Side-chain replacements in a minibinder against a Streptomyces primase/polymerase domain

A tyrosine stands on one strand of the target, offering a ring for nonpolar side chains to lean on and a backbone open to hydrogen bonding. Around it lie leucines, histidines and a group of arginines. The target is a DNA primase/polymerase bifunctional N-terminal domain-containing protein from Streptomyces, and the binder is a helical miniprotein of 65 residues.

Target sequence: MWIAPSWSRYATDGILIAMTSKKHPEWVPSAGHQLHLTGIHFDAIRLRGVRGEAVLHHLGTLTEGEPGPVVREIAGSRWTYFLIPPGSSKEYDWPPGARCFGPAARDQYVGIPAPDGNTYPLSWRCGAPQEGEFVDVELLYGLVMAQLAPDRLGEDRTT

Starting binder: MTAEEFMQSLPKYQTTPERARLQIDFVHGLNEGEIPLPANDEKLSDAEIERLMAEFAKSIAEFEQ

Structure prediction before any mutation:
Amino acid sequence: MWIAPSWSRYATDGILIAMTSKKHPEWVPSAGHQLHLTGIHFDAIRLRGVRGEAVLHHLGTLTEGEPGPVVREIAGSRWTYFLIPPGSSKEYDWPPGARCFGPAARDQYVGIPAPDGNTYPLSWRCGAPQEGEFVDVELLYGLVMAQLAPDRLGEDRTT
Amino acid sequence: MTAEEFMQSLPKYQTTPERARLQIDFVHGLNEGEIPLPANDEKLSDAEIERLMAEFAKSIAEFEQ
């Protein structure tokens, strides 16, 4: 049984033992990281690190600390990937600084880390998802527009 | 082997943190269209597999330089 984290002393009641990692979707690997074609199990919105951190901070505030599954590259290009339901990226017109990874004309891949262990250079910023858990795409879109295109935000998006 | 099966095989080369990072850089090259990859369900020829492995190896060689 899994016991490693500091909060595990709350698990001495036996309650945490019943909440094993088996609740993660099958596409989350058990170790390292795995490459996934987008548009099947999830879509992703990619932001550059500083902007991604800003969006994540505000998303966390709006969701009371539960922003959903977010993958961060901690080396290299330092991209941040917000994981949203498959196909949902097409519901919005994302601004240039937000790269859309979904069911595109050309195949695209995103790396997904295990919930814990050695996953360098990828990490979950807010924990690995449970089944069906995604970033709220409507909230994400609003924050991305505010961060990257604030003078275009609002109801006047007729074109 | 299909393009997707090839991509799913790459994690076995994550033998060190540095190689794991370089694998992500290789994926960035694929996503930007700099390294061609057929559709995910398309069967790769032996020549295509060799080309992709050579592109992957180039990323490692650039690191070791």

A script chose the replacements, and each trial was built on and compared with the running best. Binding was never measured; all structures and outcomes here are computed predictions.

Trial 1 made L10->R in the binder's first helix, where the leucine rested against target L35. The binder ended up with far worse predicted binding, and it could no longer be placed on the target with confidence. The likely reason is that a charged side chain pays heavily to give up water beside a leucine, which offers it no polar partner.

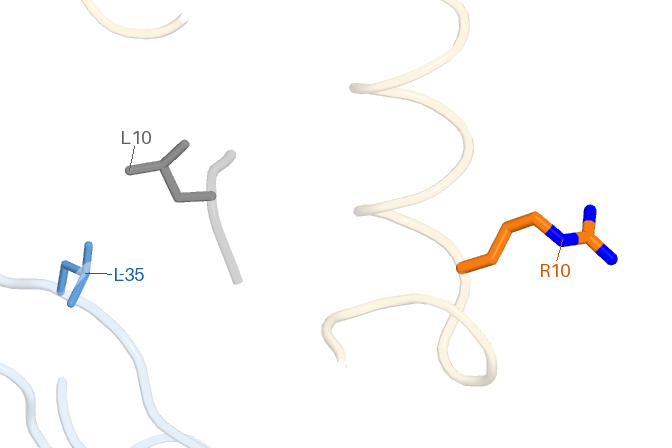
L10->R beside target L35, laid onto the earlier design's pose, with the old side chain gray, the new one orange and the target blue. Throughout, dashed lines are the polar contacts of just the one model drawn; the text follows the consensus of the predictions, so the two can differ.

Trial 2 made N40->A in the loop after the second helix. The asparagine lay against target L37 and D107, and its backbone hydrogen-bonded to D107. The predicted effect on binding was favorable, and the variant became the running best. Alanine kept the backbone bond, while binder Q23 gained a hydrogen bond to target H33. The loop's useful contact probably came from its backbone, which a small side chain left free to settle.

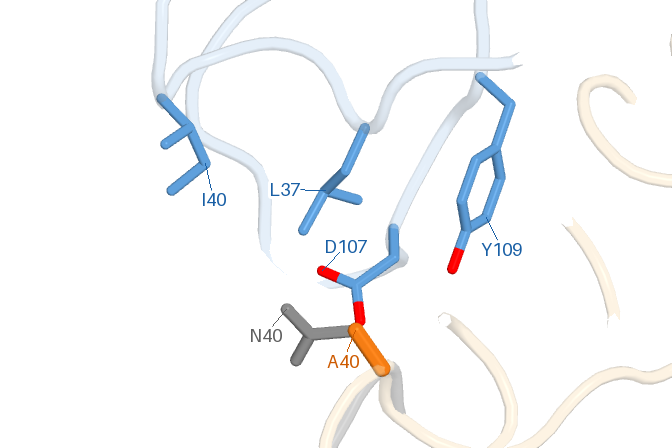
N40->A with target L37, I40, D107 and Y109.

Trial 3 made A40->T, at the alanine whose backbone bonded to target D107. With threonine, the binder was predicted to hold the target far less tightly, so alanine stayed. No reliable bound arrangement emerged. Threonine branches right next to the backbone and may have crowded the loop, which would fit alanine also outdoing the larger asparagine.

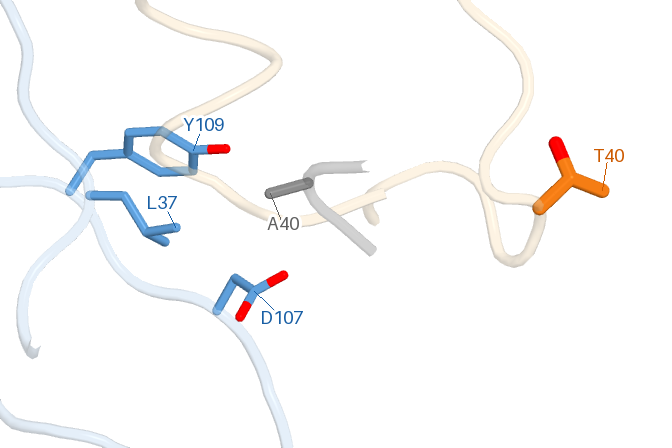
A40->T laid onto the earlier design's pose, with target L37, D107 and Y109.

Trial 4 made Q14->A in the loop between the first two helices. This glutamine had hydrogen-bonded to target H33 in the starting design but had no lasting contact in the running best. Grafting in alanine improved the modelled grip, and it was carried forward. A14 only grazed target H33, so contacts do not explain the gain. Removing a flexible, unpartnered side chain may have helped.

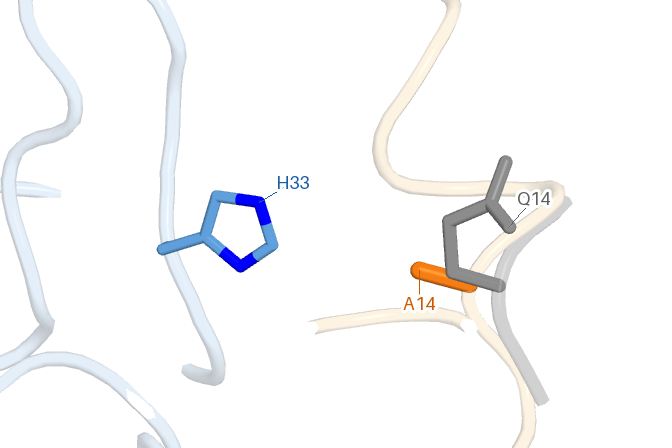
Q14->A with target H33.

Trial 5 combined A20->F and V27->I in the second helix with G33->W just beyond it. Binder A20 had brushed target H33, Y120 and P121, V27 had sat against target L35 and Y109, and G33 had just reached target R106. Against the running best, the variant's computed binding was judged far worse, and it was dropped. Its position on the target was too uncertain to read contacts from. Two large rings in place of tiny residues could have caused crowding, though no replacement was tested alone.

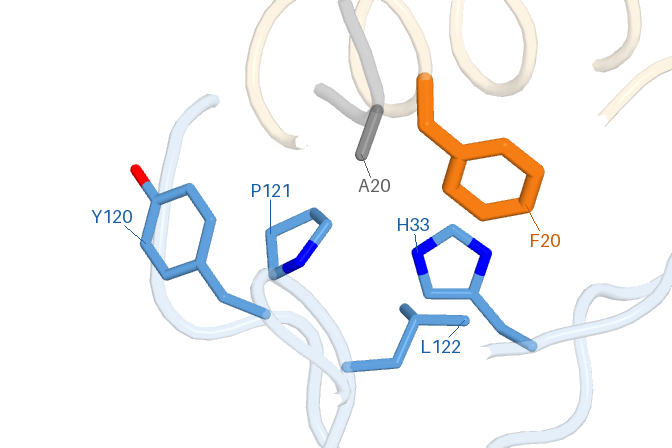
A20->F with target H33, Y120, P121 and L122.

Trial 6 made P17->V, I24->F and H28->V along the second helix. P17 had touched target Y120, I24 had nestled among target E73, P121 and L122, and H28 had hydrogen-bonded to target E73 while leaning on W79. The change in predicted binding was a large decrease, and none was kept. V17 still met target Y120, and F24 added target H33 and L35, but V28 lost the hydrogen bond and scarcely reached target W79. Leaving the glutamate without that partner, or wedging in a ring, may have outweighed the extra packing.

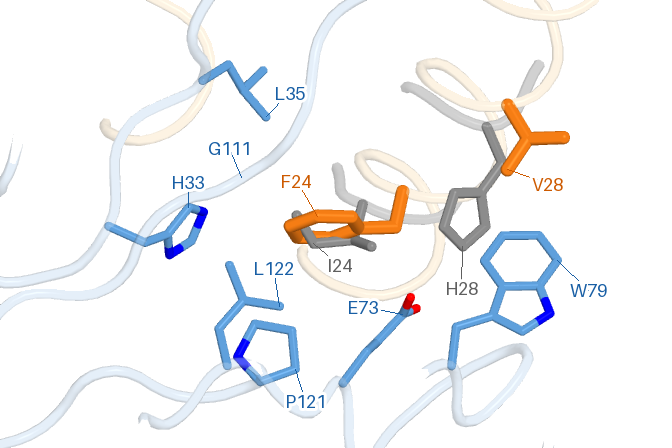
I24->F and H28->V with target H33, L35, E73, W79, P121 and L122.

Trial 7 made A3->E, E4->Y and P11->N in the first helix. A3 and E4 had skimmed target Y109, E4 also target L37, and P11 had lain across target H33, Q34 and L35. The binder came out far worse in predicted binding and was set aside. E3 hydrogen-bonded to target Y109, Y4 met target L37, and N11 bonded to the backbone of target H33, but binder L10 and L37 lost their packing. New hydrogen bonds often just replace bonds to water, so these may have been poor compensation.

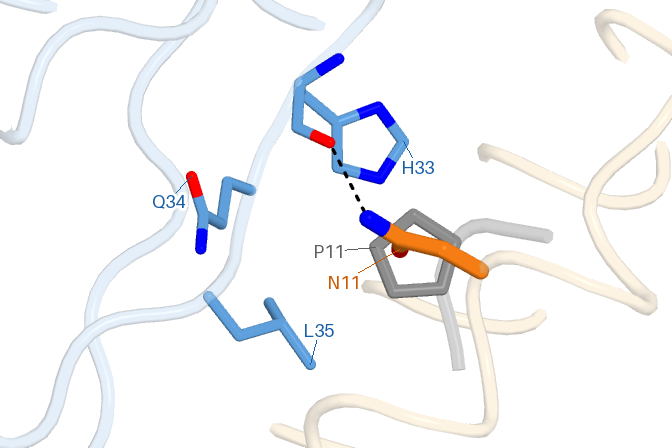
P11->N with target H33, Q34 and L35.

Trial 8 paired Q23->H with L30->F in the second helix. Q23 had hydrogen-bonded to target H33, and the backbone of L30 to target R106. The computed effect was strongly unfavorable, and the running best stood. H23 lay against target H33, and F30 kept the backbone bond while reaching target Y109. Binder V27 lost its hold on that tyrosine, however, and L10 and P11 lost contacts too. The new rings may have displaced their neighbours.

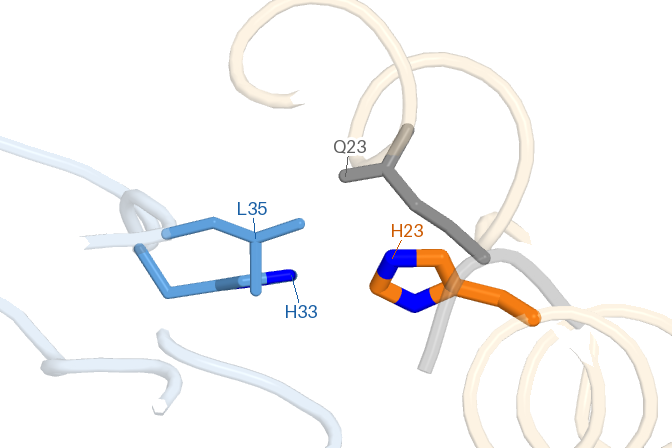
Q23->H with target H33 and L35.

Trial 9 made A20->Y in the second helix and A39->Y in the following loop. Both alanines had made only glancing contact, A20 with target H33, Y120 and P121, and A39 with target D107. With the tyrosines, the binder was expected to bind much less tightly, and neither was retained. Y20 pressed on target G32 and H33 and Y39 on target R106, while binder I24 left target E73. As in trial 5, a ring at position 20 may have propped the helix away, although again it was not the only change.

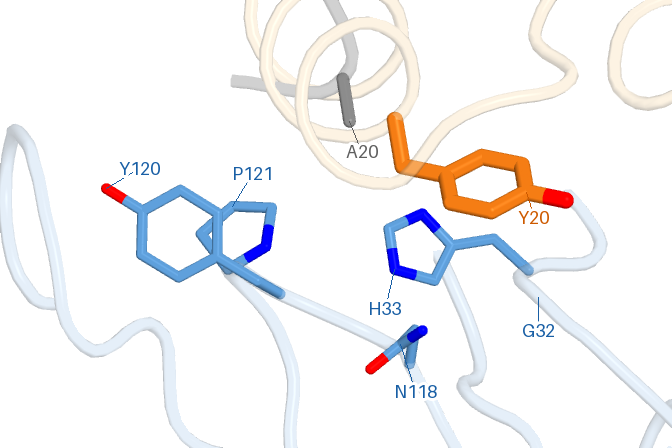
A20->Y with target G32, H33, N118, Y120 and P121.

Trial 10 made I24->Y, N31->E and E32->D in the second helix. I24 had contacted target E73, P121 and L122. N31 had bonded through its backbone to target R99 and R106, touched F101 and Q108, and hydrogen-bonded to the backbone of Y109. Binder E32 had formed salt bridges with target R46 and R99. Grafting these on greatly loosened the predicted grip, and they were discarded. No dependable placement remained. Putting a charge into the asparagine's closely fitted site is one plausible cause, and the bulk of tyrosine is another.

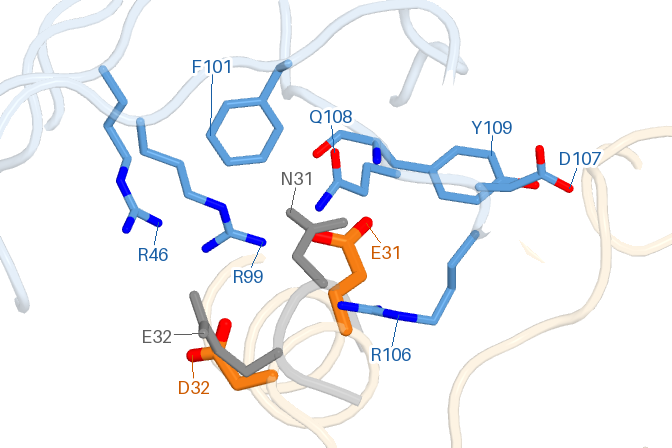
N31->E and E32->D laid onto the earlier design's pose, with target R46, R99, F101, R106, Q108 and Y109.

Trial 11 made Q23->V and V27->M in the second helix and S45->T in the long loop. Q23 had bonded to target H33, V27 had touched target L35 and Y109, and S45 had no regular partner. Predicted binding was judged better than that of the running best, and all three were carried forward. V23 settled on target L35, M27 reached target V110 as well as L35 and Y109, and T45 stayed uninvolved. Binder L10, I24 and L37 each gave up a contact, while Q8 and H28 gained packing. Fuller nonpolar cover of the target's strands probably helped, but the credit cannot be divided.

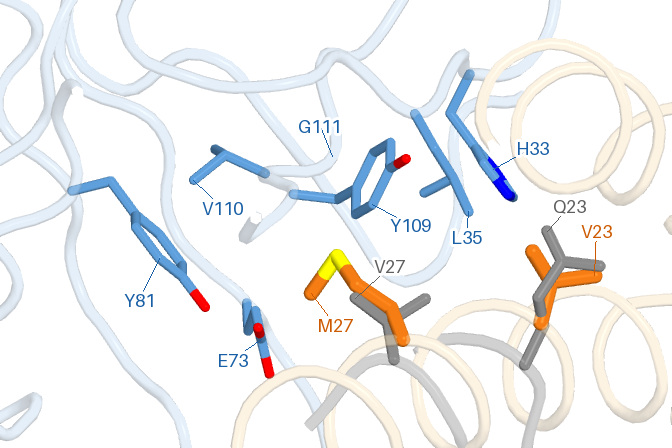
V27->M and Q23->V with target H33, L35, Y109 and V110.

Trial 12 paired E4->L with L30->V. By now E4 rested on target L37, and L30 touched target Y109 while bonding through its backbone to R106. The binder ended up with better predicted binding and became the running best. L4 only brushed target L37 and Y109, and V30 kept the tyrosine contact without the backbone bond. Elsewhere, binder Q8 bonded to the backbone of target L35, and binder L37 returned to target Y109. The benefit may therefore have come from neighbours seating better.

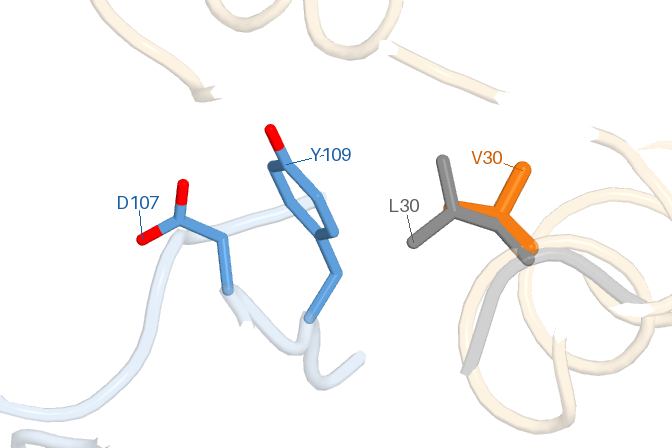
L30->V with target D107 and Y109.

Trial 13 made E32->S, at the glutamate that paired with target R46 and R99. The predicted effect was about neutral, and glutamate was retained. Serine lost both salt bridges and made only faint contact with target R106. Salt bridges open to solvent often contribute little, because water satisfies the separated charges nearly as well, and that may apply here.

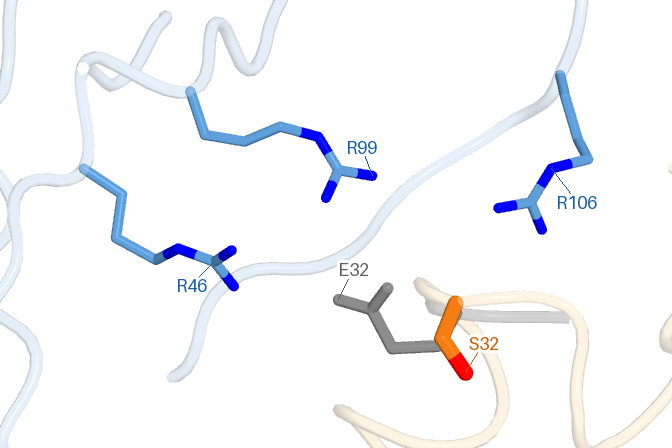
E32->S with target R46, R99 and R106.

Trial 14 made E62->K in the third helix, at a residue with no persistent target contact. With lysine, the modelled binder appeared to bind about as tightly, and the running best stood. Lysine found no partner either, so the charge reversal was presumably too remote to matter.

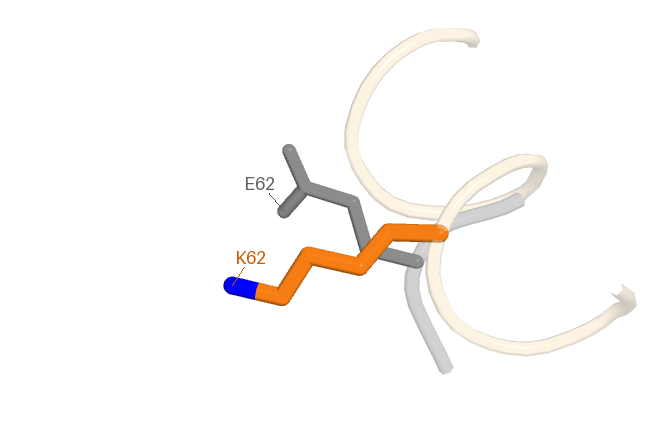
E62->K, with no target residue near enough to draw.

Trial 15 made P11->V, where proline lay against target H33 and Q34. Grafting in valine left the predicted grip essentially unchanged, and proline stayed. Valine touched the same residues, although binder Q8 and V23 each lost a contact. A compact nonpolar side chain seemed sufficient here, with no special need for the proline ring.

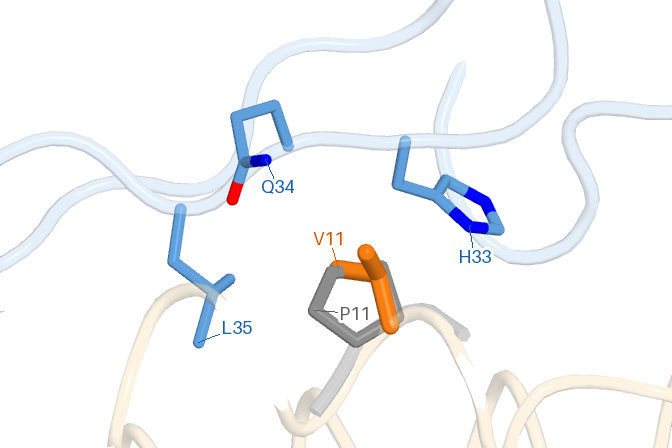
P11->V with target H33, Q34 and L35.

Trial 16 made L22->G, at a second-helix position that did not regularly touch the target. The variant's computed binding was judged better, and it became the running best. Glycine made no contact either, but neighbouring binder R21 gained packing against target P121. A small adjustment of the helix is possible, though the contacts explain little, and glycine usually makes a helix less stable.

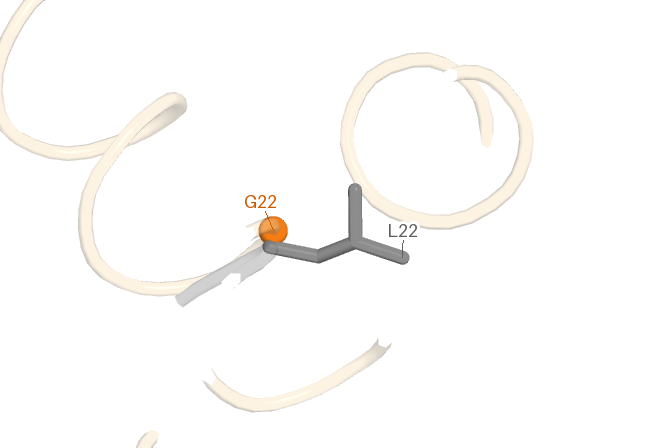
L22->G, with no target residue near enough to draw.

Trial 17 made L10->I, where the leucine now only grazed target L35. There was no appreciable change in predicted binding, and leucine was kept. Isoleucine met target L35 more fully, to no evident advantage. Read alongside trial 1, this suggests that the position tolerates a different nonpolar shape far more readily than a long, charged side chain.

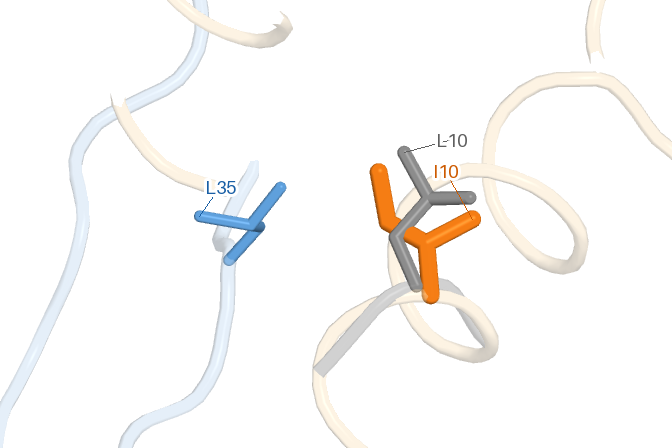
L10->I with target L35.

Trial 18 combined M7->Y in the first helix with E32->D and A40->N. M7 had leaned on target Y109, E32 had paired with target R46 and R99, and A40 had touched target L37 and bonded through its backbone to D107. The binder ended up with far worse predicted binding, and the variant was dropped. Y7 added target L35, D32 kept only the bridge to target R99, and N40 formed hydrogen bonds to target A104, A105 and Y109 in place of D107. Binder Q8 lost contacts with target Q34 and L35. A repositioned loop would agree with the earlier preference for alanine, but the other replacements may share the blame.

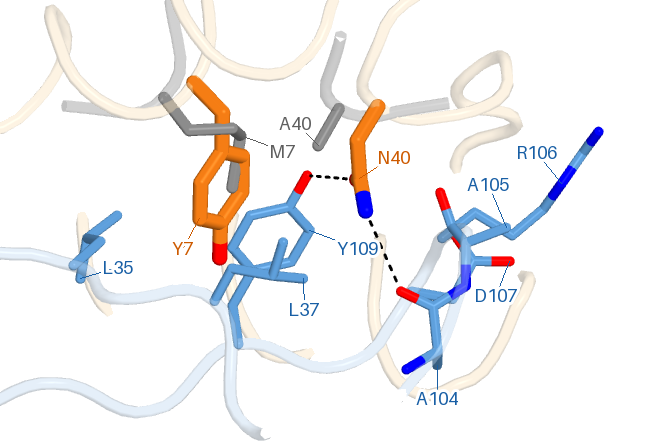
A40->N and M7->Y with target L35, L37, A104, A105, D107 and Y109.

The best design overall came from trial 16 and was predicted to bind far better than the start, with a confidently modelled interface. It carried E4->L, Q14->A, L22->G, Q23->V, V27->M, L30->V, N40->A and S45->T.

Final binder: MTALEFMQSLPKYATTPERARGVIDFMHGVNEGEIPLPAADEKLTDAEIERLMAEFAKSIAEFEQ

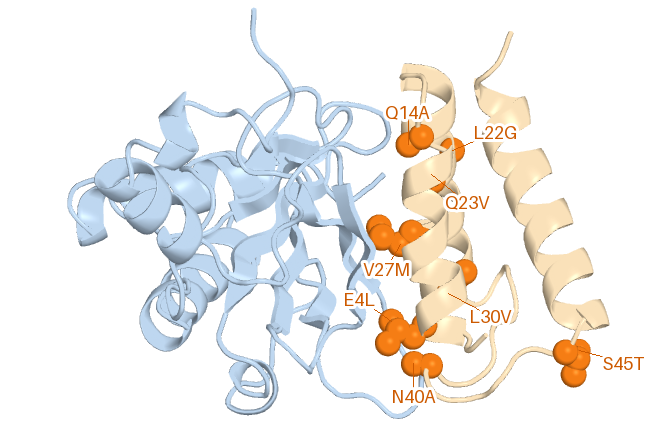
The whole final complex, with the target pale blue, the binder pale orange and the side chains that differ from the start as orange spheres.

The predictions favor a binder that covers target L35, Y109 and V110 with nonpolar, non-aromatic side chains. In the best design, binder V23, M27 and V30 did this with help from M7 and L37, while P17, R21 and I24 covered the target's Y120 to L122 stretch. Hydrogen bonds bordered this patch: binder Q8 to the target strand from Q34 to H36, binder H28 to target E73, and binder N31 to target R99, R106 and Y109. These look worth preserving, though none of those binder residues was replaced alone. The salt bridges of binder E32 appeared dispensable.

At the edges, the predictions favor alanine at binder positions 14 and 40, leucine or isoleucine at 10, and proline or valine at 11. They argue most directly against arginine at 10 and threonine or asparagine at 40. Aromatic rings at 7, 20, 24 and 30, valine at 28 and glutamate at 31 are also suspect, but were seen only alongside other replacements. Several variants added contacts and still lost much of their predicted binding, so the favored side chain is one that fits its space while leaving its neighbours well seated.